Sequence changes in an antibody Fv against a Fibrobacter intestinalis HPt domain-containing protein

The starting design was an antibody Fv that sat with both chains against a helical face of an HPt domain-containing protein from Fibrobacter intestinalis.

Target sequence: MLSLLERFLNKFAADRSIYEQLVKSLAEKDAKGALAASHSLKGMTANLSMLKLSELFARQVAFFRTDRFEEASAMMPEIDDEFHRMIVLIEE

Starting design: VH: EVQLVESGGGLVQPGRSLTLSCGASGFTFSNNNMHWVRQAPGKGLEWVSGISYRKGSTGYADSVKGRFIISRDNAKNSLYLHMRSLTAEDTALYYCAKDKFYFIYYGFLFAYWGQGTLVTVSS VL: QSVLTQPPSVSAAPGQKVAISCSGSTSKLRIRSISWYQQFPGTAPKLLLYDNNKRPSGIPDRFSGSKSGTSATLGITGLQTGDEAVYFCSTVDYKLKVALFGGGTKLTVL

Computed backbone of the complex, before any changes:
Amino acid sequence: MLSLLERFLNKFAADRSIYEQLVKSLAEKDAKGALAASHSLKGMTANLSMLKLSELFARQVAFFRTDRFEEASAMMPEIDDEFHRMIVLIEE
Amino acid sequence: EVQLVESGGGLVQPGRSLTLSCGASGFTFSNNNMHWVRQAPGKGLEWVSGISYRKGSTGYADSVKGRFIISRDNAKNSLYLHMRSLTAEDTALYYCAKDKFYFIYYGFLFAYWGQGTLVTVSS
Amino acid sequence: QSVLTQPPSVSAAPGQKVAISCSGSTSKLRIRSISWYQQFPGTAPKLLLYDNNKRPSGIPDRFSGSKSGTSATLGITGLQTGDEAVYFCSTVDYKLKVALFGGGTKLTVL
Repeated sequence: MLSLLERFLNKFAADRSIYEQLVKSLAEKDAKGALAASHSLKGMTANLSMLKLSELFARQVAFFRTDRFEEASAMMPEIDDEFHRMIVLIEE
Repeated sequence: EVQLVESGGGLVQPGRSLTLSCGASGFTFSNNNMHWVRQAPGKGLEWVSGISYRKGSTGYADSVKGRFIISRDNAKNSLYLHMRSLTAEDTALYYCAKDKFYFIYYGFLFAYWGQGTLVTVSS
Repeated sequence: QSVLTQPPSVSAAPGQKVAISCSGSTSKLRIRSISWYQQFPGTAPKLLLYDNNKRPSGIPDRFSGSKSGTSATLGITGLQTGDEAVYFCSTVDYKLKVALFGGGTKLTVL
């Protein structure tokens, strides 16, 4: 039986996997795949109470849905910084 | 095809300095985190230093902190390791390594490696 | 100093299976990803597994990984003489921004 902590960490590990999918889709210029990954990350980070990260993905999803692929892609440095901040906080 | 070619190794006396270079091709260098990993003869792997795709973000192993400086020149697709105050414990094959992913901060997934350049520190 | 402990060696016959352990002393390993590297003599290491169990393109599925708590395992089935190598686990301290390697496990295929 998994503890509550282990269930939280498994969900966070899944977030990392979908983040990899987002990065790959952006590199391949796959707008549909990138939108799908970004939308999943928005929901999963909200479920884990990572509200700033979820808001960033919500903005990225909005760019994808209005056919603004390059603007969505340009958000990645800010998203990457916030993802790192959350990893450090979770480790403490 | 990703290629990493290290150079600048050699025999050097203790206390001296040496600069290693790594020429990169086959990927967008400026979007990638880059690393130096070393292996003393007959020993295991030791991560030495990394530099992120973002300016000013560097990391060092405790064993080299204050003596080694990692740097990059994105216009030349080149990574450098400036080594000062070398000791016998720095004798190793030095590998240049590329992270697997383009924009992922803290990847530390050494997906591509050069063949290494040997540094021997001996009197 | 490594915080990842691996057995120094393991061995088995061709066709058999082995497991190579990698254990850490910190509870933070519960959330850190483990990667695995294969190194043949005289060559650079090769990324074998990442995110505990994901295989890069070109790595056969007889290589597998798992992680439970603070312990990770590399599994190799259908051993071949060509699998004889040293295997390193690795992890990251995200706060300190450093990578760590285990001491390595030499696999001998008899």

Residues were numbered sequentially along each chain. In heavy-chain CDR-H3, I104 lay against target Y19 and V23, Y105 against target D80 and H84, and Y106 against H84. Heavy-chain Y53 and R54 made polar contacts with target D80 and D81, respectively. Light-chain I31, R32 and Y94 gathered around target E91, while light-chain K54 reached target S17 and E20. Nothing was measured in the laboratory: all structures were predicted, and each effect was judged from a computed score for the interface. Each variant was compared with its parent, the best design up to that point.

Variant 1. Heavy-chain Y105L with light-chain N53D was predicted to be harmless but brought no gain, and the parent was kept. The leucine preserved the backbone hydrogen bond to target D80 and leaned on target F83 instead of H84. Light-chain position 53 had no stable contact in either form, although neighbouring K54 lost its hydrogen bond to target S17. An aromatic ring therefore seemed dispensable at heavy-chain position 105.

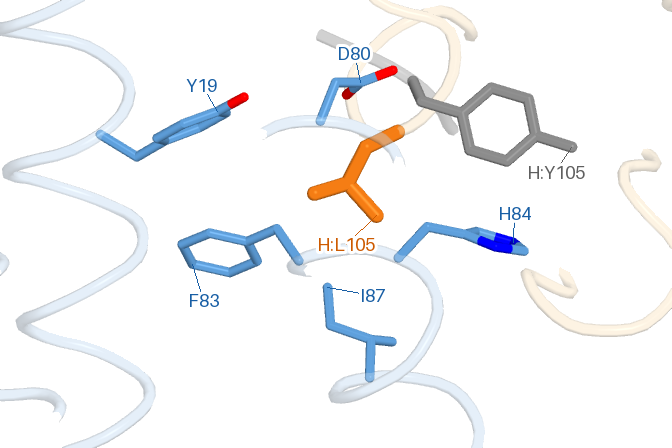
Heavy-chain Y105L, with the old side chain in gray, the new one in orange and target Y19, D80, F83, H84 and I87 in blue. Here and below, any dashes link polar atoms that lie close in one sampled model; only those that persist from model to model count as bonds in the text.

Variant 2. Heavy-chain F103N with light-chain Y94E underperformed in silico and was dropped. In the parent, F103 only grazed target V23 and D80, whereas Y94 hydrogen-bonded to target R16 and H84 and rested on I87 and E91. The variant could not be placed reliably. A glutamate beside target E91 may have been repelled, but the two changes were not separated.

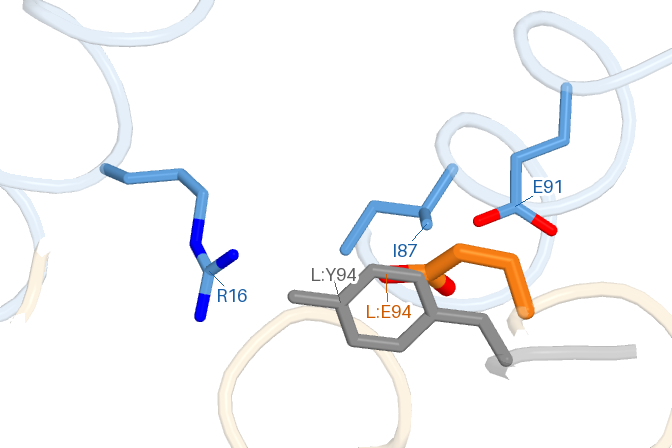
Light-chain Y94E, overlaid on the parent's pose, with target R16, I87 and E91.

Variant 3. Heavy-chain F103R with light-chain R32H was inferior by the score, so the parent stood. R32 had formed a salt bridge with target E91, which a shorter, mostly neutral histidine would be unlikely to reproduce. No dependable pose emerged, and the new charge at heavy-chain position 103 could equally have been responsible.

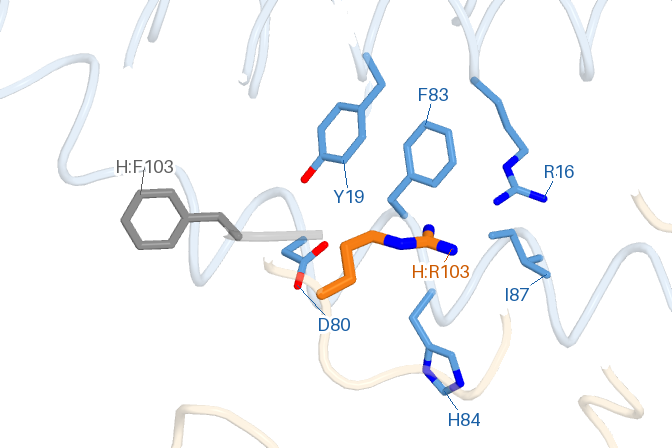
Heavy-chain F103R with target R16, Y19, D80, F83, H84 and I87.

Variant 4. Light-chain I31V left the score about level and was not adopted. Valine touched the same target residues as isoleucine, namely L9, I90 and E91. This largely nonpolar patch apparently accepted a branched side chain one carbon smaller.

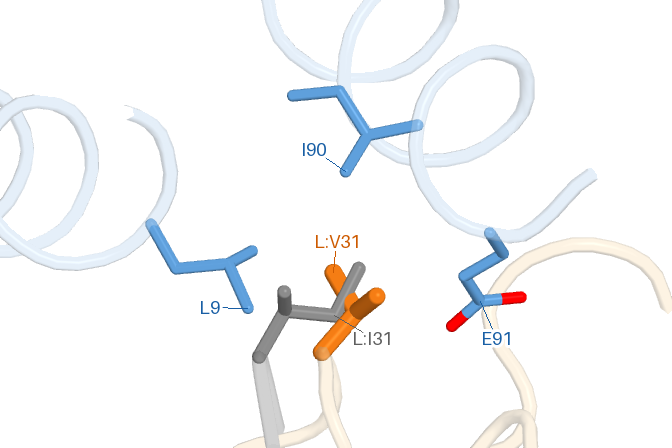
Light-chain I31V with target L9, I90 and E91.

Variant 5. Light-chain R32V/Y94F was predicted to be harmful and was discarded. Valine removed the charge that had paired with target E91, and phenylalanine removed the hydroxyl from a tyrosine that had hydrogen-bonded to target R16. Either loss could have mattered, but the variant's placement was too uncertain to show new contacts.

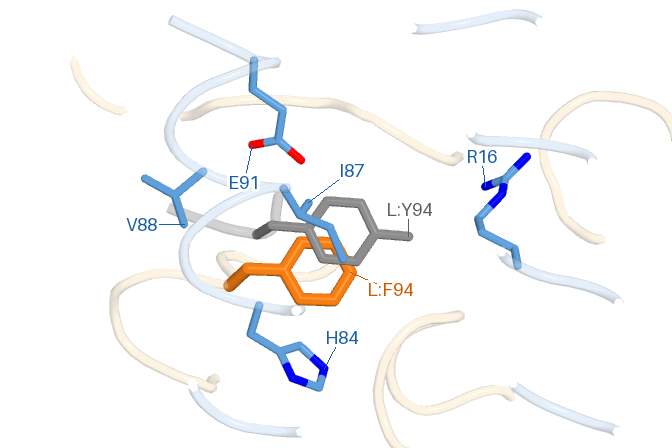
Light-chain Y94F with target R16, H84, I87, V88 and E91.

Variant 6. Heavy-chain Y105S with light-chain K97R outperformed the parent in silico by a wide margin, and both changes were carried forward. Serine gave up the tyrosine's packing but kept the backbone hydrogen bond to target D80 and added another through its side chain. Arginine hydrogen-bonded to target H84, which lysine had scarcely reached. Heavy-chain Y53, F101 and F103 also gained contacts with target D80, V23 and Y19, respectively. The small serine may have let the loop settle closer, although neither change could be credited alone.

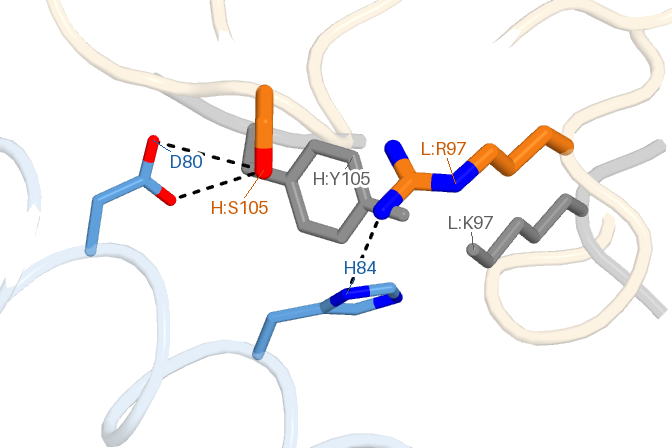
Heavy-chain Y105S and light-chain K97R with target D80 and H84.

Variant 7. Light-chain K95V was far inferior by the score and was rejected. Lysine had lain along target V88 and formed a salt bridge with E92, whereas valine touched only target E91. Light-chain Y94 also lost its hydrogen bond to target R16. The position appeared to favor a long, positive side chain able to reach the target's acidic end.

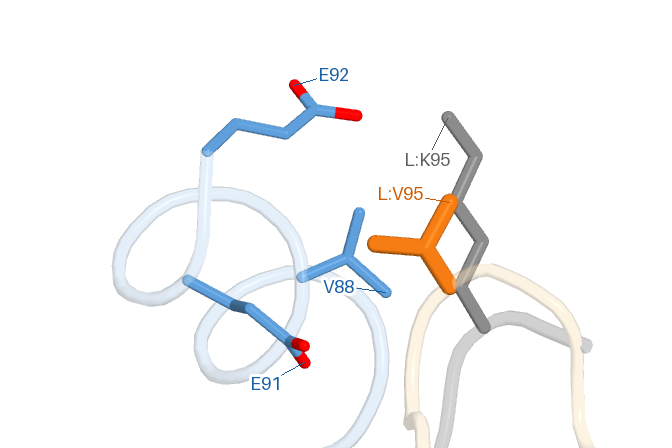
Light-chain K95V with target V88, E91 and E92.

Variant 8. With heavy-chain Y53V and light-chain K54N, the design underperformed badly in silico, and the parent remained. Y53 had hydrogen-bonded to target D80, while K54 had bonded to target S17 and paired with E20. No reliable pose was obtained. Valine lacks a hydroxyl and asparagine a charge, so two separate polar anchors may have been lost together.

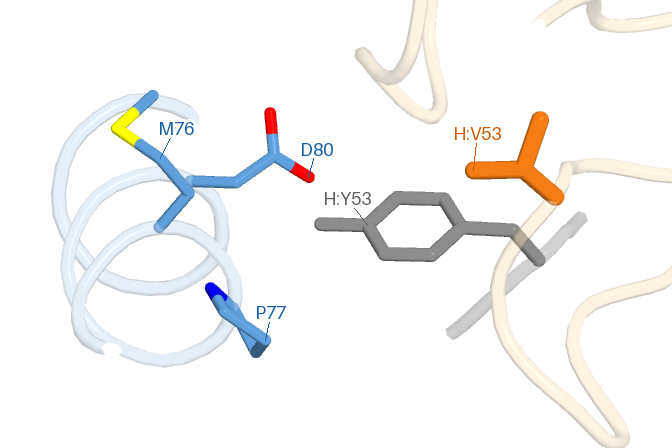
Heavy-chain Y53V with target M76, P77 and D80.

Variant 9. Heavy-chain Y102E/L109Y was predicted to be helpful and became the parent. Y102 had rested on target A27, while the glutamate only brushed V23 and A27. Y109 made marginal contact with target E20, where leucine had no steady partner. Heavy-chain Y53, I104 and Y106 gained packing against target P77, E20 and R16, respectively, but hydrogen bonds to target R16 and Y19 were lost. The contacts of the changed residues did not explain the gain.

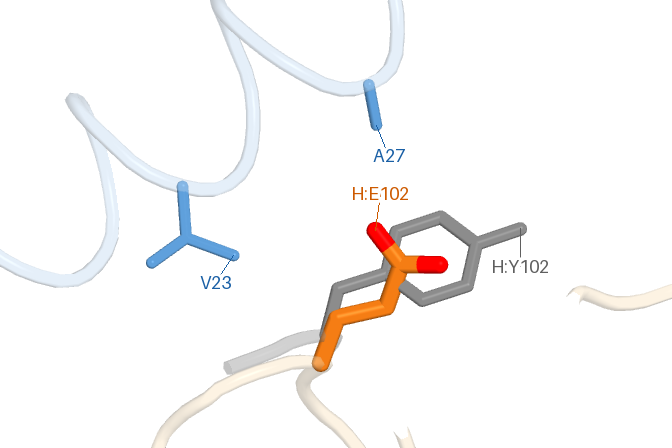
Heavy-chain Y102E with target V23 and A27.

Variant 10. Light-chain Y94L was predicted to be very harmful and was not kept. Leucine retained the backbone hydrogen bond to target H84 and the contact with I87, but no longer engaged E91. Light-chain K95 and R97 also lost hydrogen bonds to target E91 and H84, respectively. A flat ring here may have helped hold CDR-L3 against the helix.

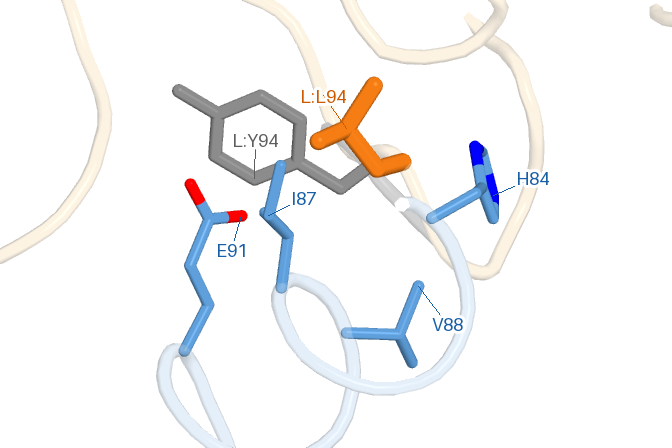
Light-chain Y94L with target H84, I87, V88 and E91.

Variant 11. By the score, light-chain R97N was greatly inferior, so arginine stayed. It had both touched and hydrogen-bonded to target H84, whereas the shorter asparagine made no lasting contact. Heavy-chain I104 and Y106 lost packing as well, suggesting that the arginine's reach also supported the seating of CDR-H3.

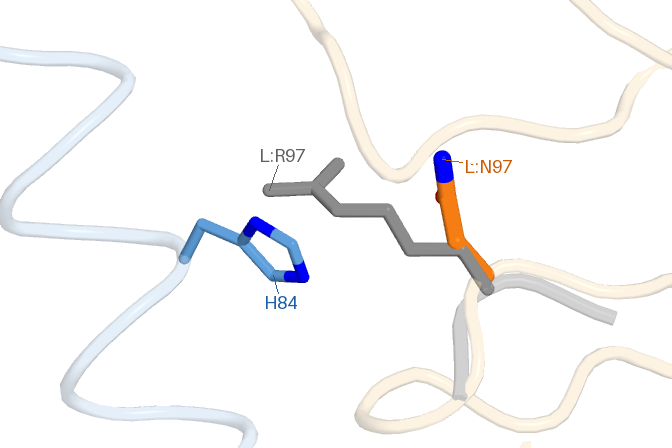
Light-chain R97N with target H84.

Variant 12. Heavy-chain K55R with light-chain Y94H roughly matched the parent in silico and was not adopted. R55 formed a salt bridge with target D81, where lysine had no steady contact. H94 kept the tyrosine's backbone bonds and packing and added a hydrogen bond to target E91, consistent with a preference for a ring. Contacts lost by light-chain K95 and R97 may have offset these gains.

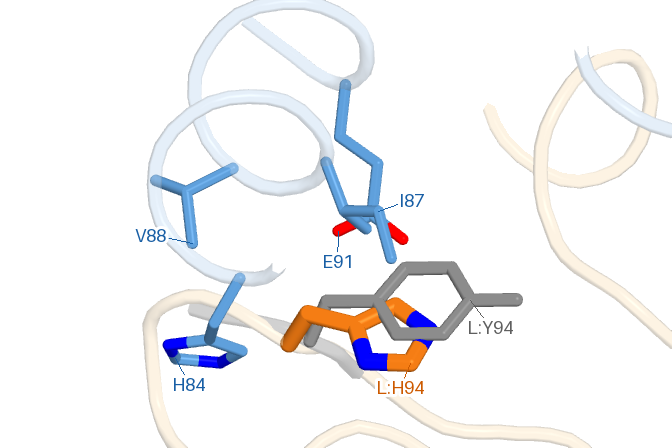
Light-chain Y94H with target H84, I87, V88 and E91.

Variant 13. Heavy-chain R54H was superior by the score and was carried forward. Histidine stayed against target P77 and replaced the salt bridge to D81 with a hydrogen bond. Heavy-chain K55 took over that salt bridge, and heavy-chain S105 gained a hydrogen bond to target H84. The more compact residue plausibly allowed both CDR-H2 neighbours to share one carboxylate.

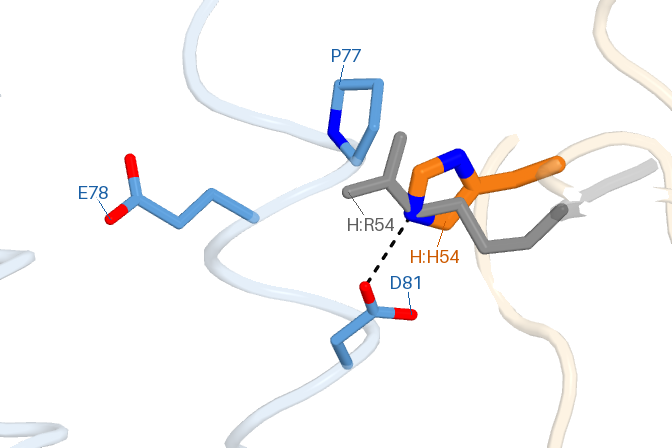
Heavy-chain R54H with target P77, E78 and D81.

Variant 14. Heavy-chain S105A with light-chain I31K underperformed sharply in silico and was discarded. Alanine kept the backbone bond to target D80 but lost the hydroxyl's bonds to D80 and H84. Lysine hydrogen-bonded to the backbone of target I90 but gave up the nonpolar contacts with L9 and I90. Light-chain Y50 also disengaged from target E20. Either change could have caused the decline.

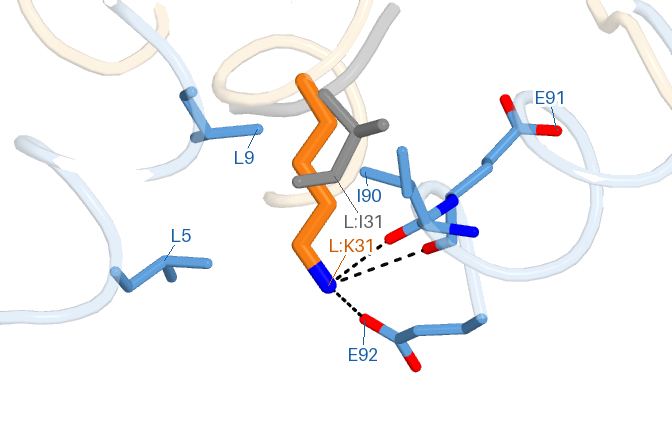
Light-chain I31K with target L5, L9, I90, E91 and E92.

Variant 15. Light-chain Y50D, a framework change, was predicted to be strongly harmful, and the parent was retained. Tyrosine had rested on target E20 and hydrogen-bonded to it. Aspartate instead placed a negative charge beside it, and the salt bridge from light-chain K54 disappeared. Repulsion was the likely cause, especially with light-chain D51 already nearby.

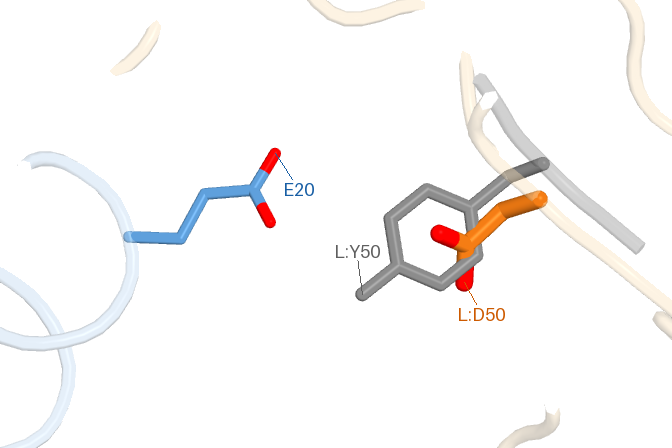
Light-chain Y50D with target E20.

The best design overall was variant 13, which carried heavy-chain R54H/Y102E/Y105S/L109Y and light-chain K97R. It was far superior to the starting design by the score, and its interface was predicted with confidence.

Final design: VH: EVQLVESGGGLVQPGRSLTLSCGASGFTFSNNNMHWVRQAPGKGLEWVSGISYHKGSTGYADSVKGRFIISRDNAKNSLYLHMRSLTAEDTALYYCAKDKFEFISYGFYFAYWGQGTLVTVSS VL: QSVLTQPPSVSAAPGQKVAISCSGSTSKLRIRSISWYQQFPGTAPKLLLYDNNKRPSGIPDRFSGSKSGTSATLGITGLQTGDEAVYFCSTVDYKLRVALFGGGTKLTVL

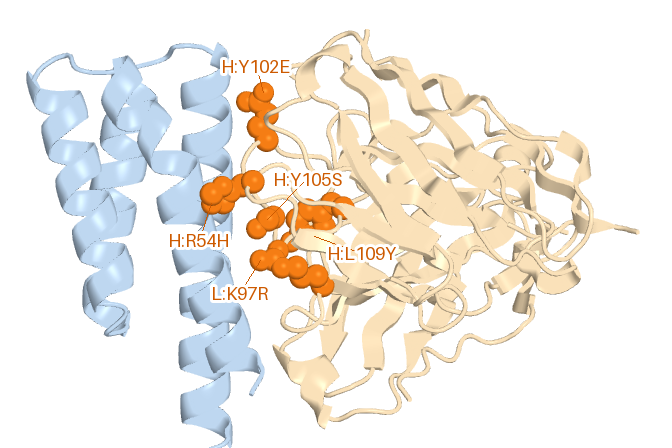
The final complex, with the target in pale blue, the binder in pale orange and side chains that differ from the start as orange spheres.

The predictions favored a binder that met this acidic face with hydrogen-bond donors and positive charges around a nonpolar centre. That centre was formed by heavy-chain I104, on target Y19 and V23, and heavy-chain Y106, on target Y19, F83, H84 and I87, although neither position was varied. Around target D80 and D81, the favored heavy-chain set was Y53, H54, K55 and a small, hydroxyl-bearing S105. Within that set, only the histidine was tested alone.

On the light chain, the predictions favored a long arginine at 97 for target H84, lysine at 95 for target V88 and E92, a tyrosine or histidine ring at 94 for target I87 and E91, and tyrosine at 50 for target E20. Isoleucine or valine suited light-chain position 31, while support for light-chain R32 and K54, and for heavy-chain F103, came only from paired changes. The clearest things to avoid, by the score, were another acid beside target E20, an aliphatic replacement for the ring at light-chain 94, and short, neutral side chains at light-chain 95 and 97.